# Nanobody mutations at the interface with an ArsR-type protein

The target is a bacterial HTH arsR-type domain-containing protein.

Target sequence: MKEFLRVMKALSDPTRVKILKILERRSMCVCELQTALGSAQSTTSKHLKILEDAGLAASHKDGLWVNYTLADGRQSAYAASILGNLRHWLNDEGEIGDLLEDIERIDRYEILNKN

Starting nanobody, numbered sequentially along the chain: EVQLVESGGGVVQPGGSLRLSCAASGFTFSGESMYWYRQAAGIERELIASIDYNGSPYYVDSVKGRFTISRDNSENTMYLQMNSLRAEDTGLYYCATLYYSHGSAEAVWGQGTLVTVSS

The two are predicted to dock like this:
Amino acid sequence: MKEFLRVMKALSDPTRVKILKILERRSMCVCELQTALGSAQSTTSKHLKILEDAGLAASHKDGLWVNYTLADGRQSAYAASILGNLRHWLNDEGEIGDLLEDIERIDRYEILNKN
Amino acid sequence: EVQLVESGGGVVQPGGSLRLSCAASGFTFSGESMYWYRQAAGIERELIASIDYNGSPYYVDSVKGRFTISRDNSENTMYLQMNSLRAEDTGLYYCATLYYSHGSAEAVWGQGTLVTVSS
Repeated sequence: MKEFLRVMKALSDPTRVKILKILERRSMCVCELQTALGSAQSTTSKHLKILEDAGLAASHKDGLWVNYTLADGRQSAYAASILGNLRHWLNDEGEIGDLLEDIERIDRYEILNKN
Repeated sequence: EVQLVESGGGVVQPGGSLRLSCAASGFTFSGESMYWYRQAAGIERELIASIDYNGSPYYVDSVKGRFTISRDNSENTMYLQMNSLRAEDTGLYYCATLYYSHGSAEAVWGQGTLVTVSS
């Protein structure tokens, strides 16, 4: 029961749903997600930790960057099932389409090198 | 209004040390990453170190082991301790943060503090 509810609670937030749909498209660092979402690092990182603890997202460090991807589903059968289905859900939502279009232009090196 | 003010620059001999400060205001300092950049004459600014909201540092290879970045969230201040300074460390040192709005990020810079390493 507890592991199931952890996964469902992690999904019960529009920002965390947006993060998962972004990560379906590409790997993202925190600053790129901050740019896509217009939010503070601490807020964005808190969302990412909730997703990671639920087995929905995974991270790996690469120099300056902590990269986030969808989890592979090995940590939770509930998370694996959700990730498999989420690829087919919400794709017709205009807000998701706009978000996925925005992230095509977001690049960690351009963010750090502006001006 | 976001404002960053650097201090602590000066003239120092090779092998010497300096400590830079970056006083921040106008945003939630404890919730954001902070960055140190430097600009040598005739070159674009380059990132040299960063520190995230949890205090986790990053350094480029040229300063790793010699420079230490830190932050004091109670004073809204970031620091750069620079040891074993070399002539190639000469330049204008800027602190920066990023201001995020939906779909964009904008850099906010201080005025810079000059570090001259010369014998």

All structures and binding outcomes here are computed predictions, not laboratory measurements.

## CDR3 and the neighboring loops

Trial 1 makes H102R+E106D in the binder's CDR3. His102 hydrogen-bonds to the backbone of target Ala36, while Glu106 has no steady partner. The result is a better predicted binder and becomes the incumbent, the design on which further mutations are made. Arg102 only brushes the target, and Asp106 forms a salt bridge with target Lys114. That charge pair may explain the gain, though neither mutation is tested alone.

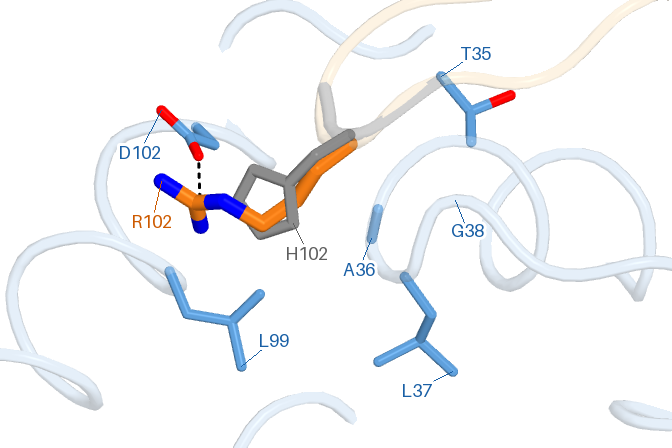
H102R near target Thr35 to Gly38, Leu99 and Asp102, with the old side chain gray, the new one orange and target residues blue. Throughout, dashed lines are the polar contacts of just the one model drawn; only those that persist from model to model count as bonds in the text.

Trial 2 applies L98P+Y100F to CDR3, where Leu98 rests against target Ile111 and Tyr100 against target Gln34, Thr35 and Gly38. This is a poorer predicted binder than the incumbent. Phe100 keeps the same partners, Pro98 moves to target Leu112, and binder Tyr58 loses target Gly63. Proline's backbone constraints or the missing hydroxyl could be responsible.

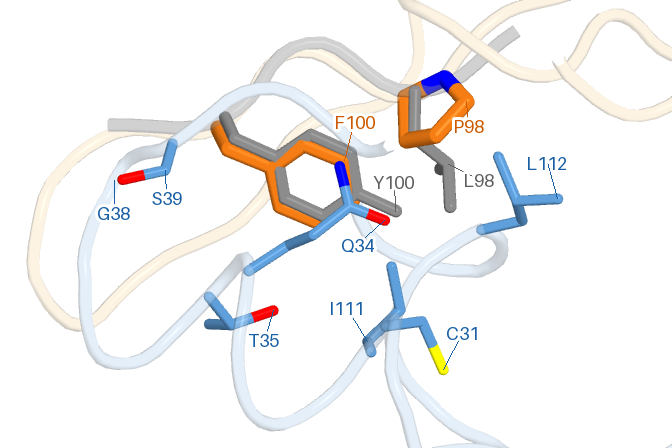
L98P+Y100F with target Gln34, Thr35, Gly38, Ile111 and Leu112.

In trial 3, D52E+A105T enlarges two binder residues. Asp52 in CDR2 grazes target Gln41; Ala105 in CDR3 sits against target Thr35 and Ile111, its backbone hydrogen-bonded to target Lys114. A far poorer predicted binder results, with no reliable placement on the target. Branched threonine may crowd the alanine's site, but the longer glutamate could also interfere.

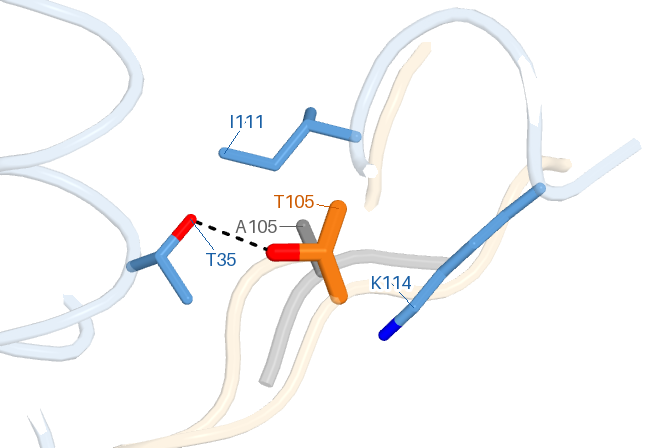
A105T among target Thr35, Ile111 and Lys114.

Trial 4 turns to CDR1 with S33N+Y35I. Ser33 hydrogen-bonds to target Gln41 through both backbone and side chain, and Tyr35 leans on target Leu112. The variant is a far poorer predicted binder, and its position is uncertain. Asparagine may be too large beside Gln41, or isoleucine may lack the ring's reach.

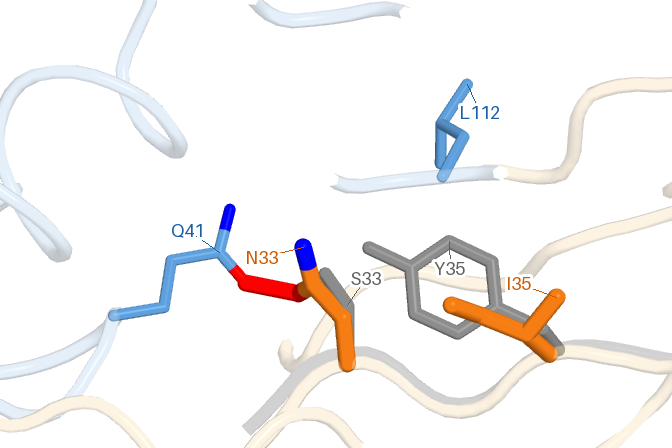
S33N+Y35I beside target Gln41 and Leu112.

Trial 5 tests G31D+D52N. Gly31 in CDR1 makes backbone-to-backbone hydrogen bonds with target Gln41 and Ser42, while binder Asp52 scarcely reaches Gln41. Predicted binding is about unchanged, so the incumbent stays. Asp31 keeps the backbone bonds and adds packing and a hydrogen bond with Ser42, and Asn52 bonds to and rests against Gln41. Binder Tyr58 loses target Gly63. New polar contacts may only repay the cost of displacing water.

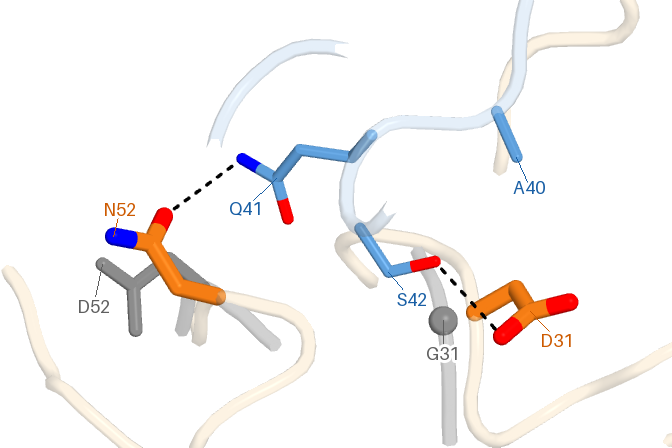
G31D+D52N around target Ala40, Gln41 and Ser42.

## Around target Thr35 and the binder's aromatic residues

Trial 6 makes the single CDR3 mutation G103H, at a glycine whose backbone hydrogen-bonds to that of target Thr35. It yields a far poorer predicted binder with no dependable binding geometry. This close approach probably leaves little room for a side chain, or needs a bend that glycine adopts easily.

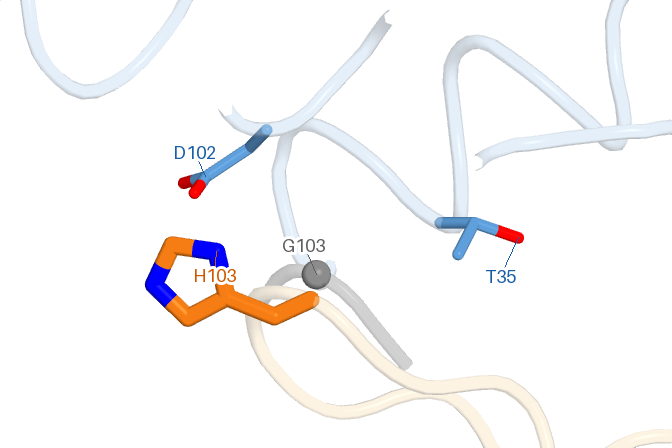
G103H near target Thr35 and Asp102.

Trial 7 combines Y53E+R102Y. Tyr53 in CDR2 covers target Gln41, Ser42 and Ser45, and its backbone bonds to Gln41; binder Arg102 makes only glancing contacts. The pair gives a far poorer predicted binder that cannot be placed with confidence. Trading a broad ring for a charge plausibly removes useful packing, although Tyr102 may contribute.

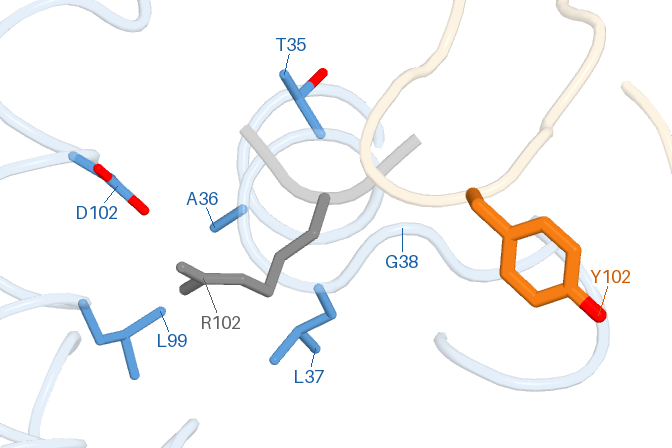
R102Y, with the variant laid onto the incumbent's pose, near target Thr35 to Gly38, Leu99 and Asp102.

In trial 8, Y58W+Y100L replaces two binder tyrosines. Tyr58 in CDR2 lies against target Gly63 and Leu64, and Tyr100 against target Gln34, Thr35 and Gly38. This variant is a far poorer predicted binder, and its contacts are unresolved. Tryptophan may be too bulky, or leucine a poor substitute for a flat ring.

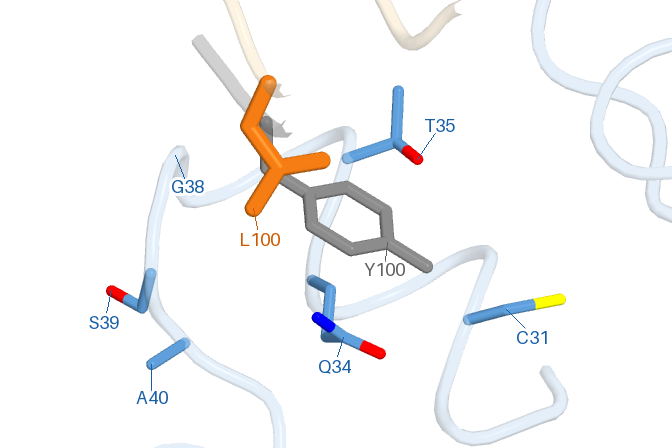
Y100L beside target Cys31, Gln34, Thr35 and Gly38.

Trial 9 introduces S101D+S104I in CDR3. Both serines lightly touch target Thr35, with Ser101 also near target Gly38 and Ser104 near target Lys114. The outcome is a far poorer predicted binder without a settled pose. Such faint contacts do not explain the drop; the serines may instead support the loop's shape.

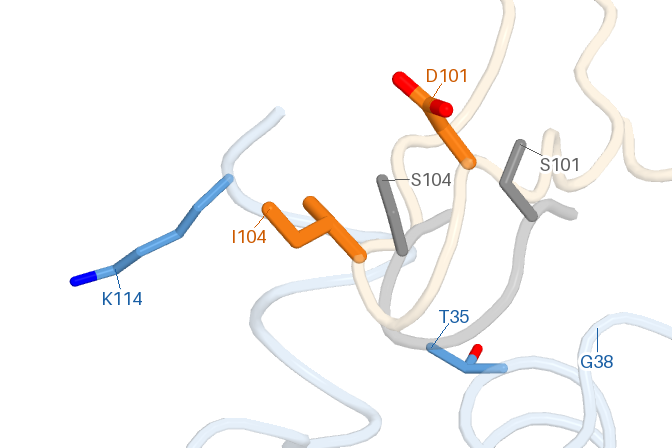
S101D+S104I with target Thr35, Gly38 and Lys114.

Trial 10 pairs E32D+R102Y. Glu32 in CDR1 hydrogen-bonds to target Gln34 and the Gln41 backbone and lies against target Ala40, while binder Arg102 skims the surface. The mutations make a poorer predicted binder. Asp32 retains both bonds but loses Ala40, and Tyr102 settles on target Leu37. The shorter acid may sacrifice useful packing, though losing arginine could matter too.

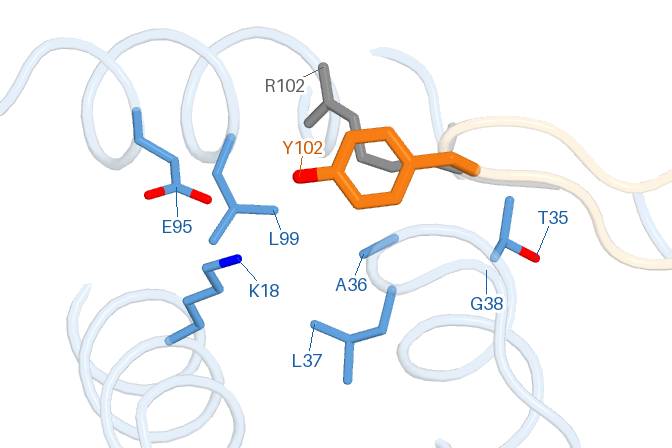
R102Y near target Leu37, Glu95 and Leu99.

Trial 11 tries Y100P alone, replacing the binder ring that meets target Gln34, Thr35 and Gly38. It is a far poorer predicted binder, with no trustworthy pose. Proline likely both removes packing surface and distorts CDR3.

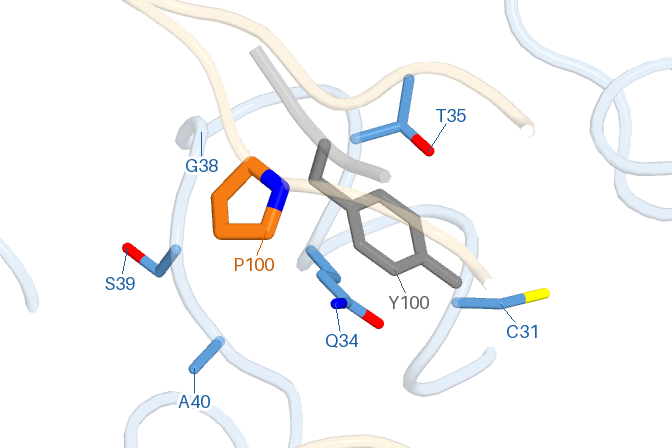
Y100P beside target Cys31, Gln34, Thr35 and Gly38.

## Across the loops, from target Ser42 to Ile111

Trial 12 makes G31D+L98I. Binder Gly31 pairs with the backbone of target Gln41 and Ser42, and binder Leu98 contacts target Ile111. A far better predicted binder emerges and becomes the incumbent. Asp31 again adds packing and a hydrogen bond at Ser42, while Ile98 stays on Ile111. Binder Tyr100 gains target Cys31, and binder Asp106 loses its salt bridge. Because G31D+D52N was neutral, isoleucine's shape may matter here, or Asn52 may have masked a benefit of Asp31.

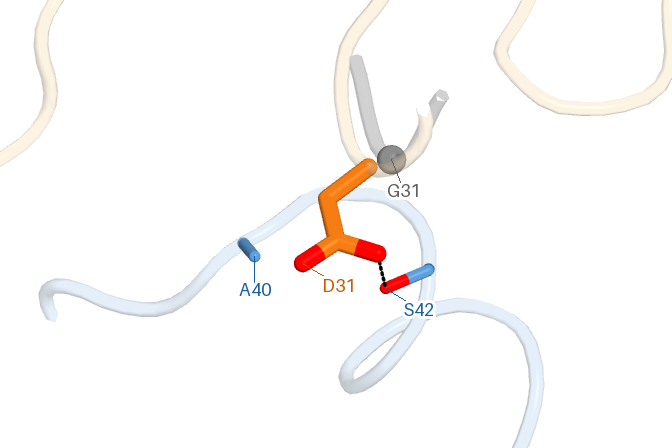
G31D next to target Ala40 and Ser42.

Trial 13 places S104R in CDR3, where the serine just grazes target Thr35. The result is a far poorer predicted binder whose pose shifts. Arg104 hardly reaches target Gly38. Framework residues Tyr37 and Leu47 gain packing, but binder Tyr100 loses target Cys31 and Gln34, and binder Tyr58 loses target Gly63. As trial 9 also suggests, a large residue at 104 may disturb how the loop sits.

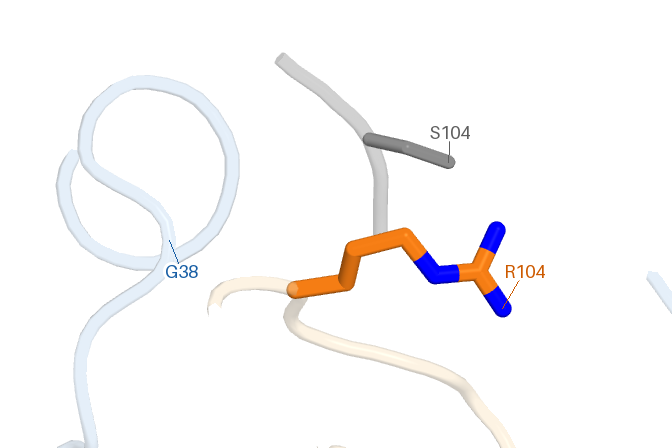
S104R near target Gly38, with the incumbent laid onto the variant's pose.

Trial 14 tests D52Q+Y100V. Binder Asp52 is at the edge of contact with target Gln41, and Tyr100 now covers target Cys31, Gln34 and Thr35. This makes a poorer predicted binder. Gln52 remains marginal, while Val100 meets target Gln34 and Gly38 but misses Cys31 and Thr35. Framework contacts grow, and binder Tyr58 exchanges target Gly63 for Lys61. Loss of the tyrosine is a plausible cause, consistent with the other replacements at 100.

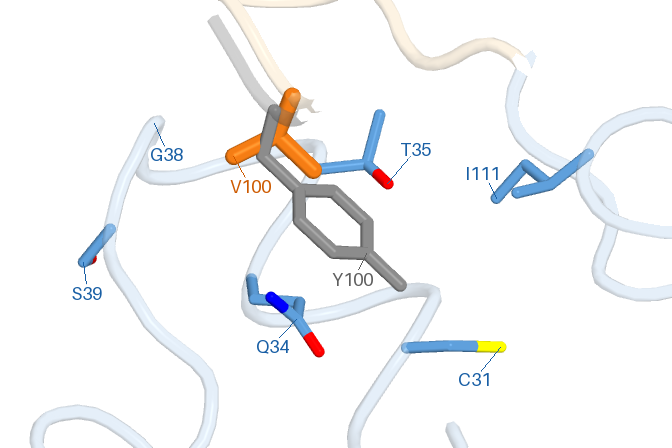
Y100V among target Cys31, Gln34, Thr35 and Gly38.

In trial 15, G103R+S104I alters the CDR3 glycine bonded to target Thr35 and the adjacent serine that brushes it. The variant is a far poorer predicted binder with no reliable pose. Either mutation could suffice, since enlarging each position alone was also costly.

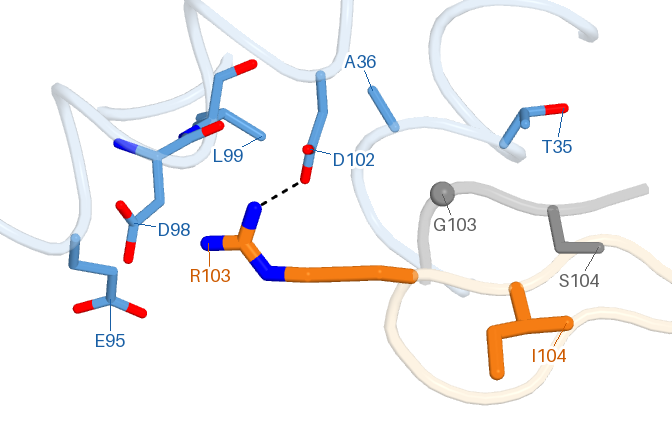
G103R+S104I near target Thr35, Ala36, Asp98, Leu99 and Asp102.

Trial 16 makes S33A in CDR1, removing the hydroxyl that hydrogen-bonds to target Gln41. This is a better predicted binder and takes over as the incumbent. Ala33 keeps only the backbone bond, so the contacts do not explain the gain. Perhaps a small nonpolar group fits without the cost of stripping water from a hydroxyl.

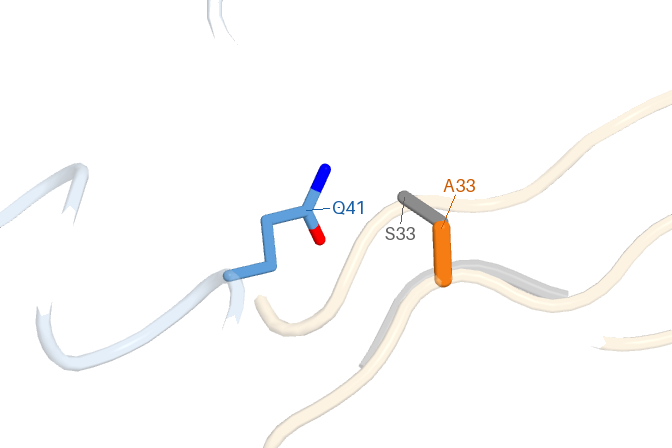
S33A beside target Gln41.

## The interface as a whole

The best design of the series carries G31D+S33A+L98I+H102R+E106D and is a far better predicted binder than the start, with a confidently modelled interface.

Its sequence: EVQLVESGGGVVQPGGSLRLSCAASGFTFSDEAMYWYRQAAGIERELIASIDYNGSPYYVDSVKGRFTISRDNSENTMYLQMNSLRAEDTGLYYCATIYYSRGSADAVWGQGTLVTVSS

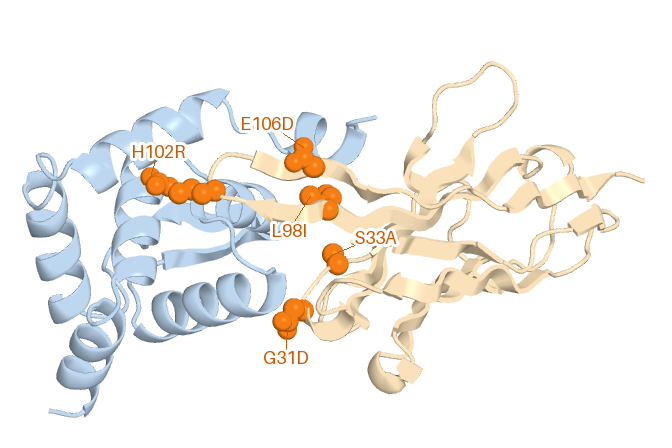
The final complex, with the target pale blue, the binder pale orange and side chains that differ from the start as orange spheres.

Around target Gln41 and Ser42, the predictions favor backbone hydrogen bonds from binder positions 31, 33 and 53, with a small alanine at 33. Asp31, the long acid Glu32 and aromatic Tyr53 complete this patch, though none is tested alone. At target Thr35, they favor the binder's Tyr100 ring, glycine at 103 and small residues at 104 and probably 105.

Target Ile111 and Leu112 take nonpolar packing from binder Ile98, Ala105 and Tyr35, with binder Tyr37 bonding to the Leu112 backbone. Binder Leu47 and Tyr58 cover target Leu64. Arg102 and Asp106 are favored as a pair, although neither holds a firm contact in the final model.

The predictions argue against bulk at binder positions 103 and 104, proline at 100 and possibly 98, and replacing the interface tyrosines. Overall, they favor close fit and a preserved CDR3 shape over simply adding hydrogen bonds.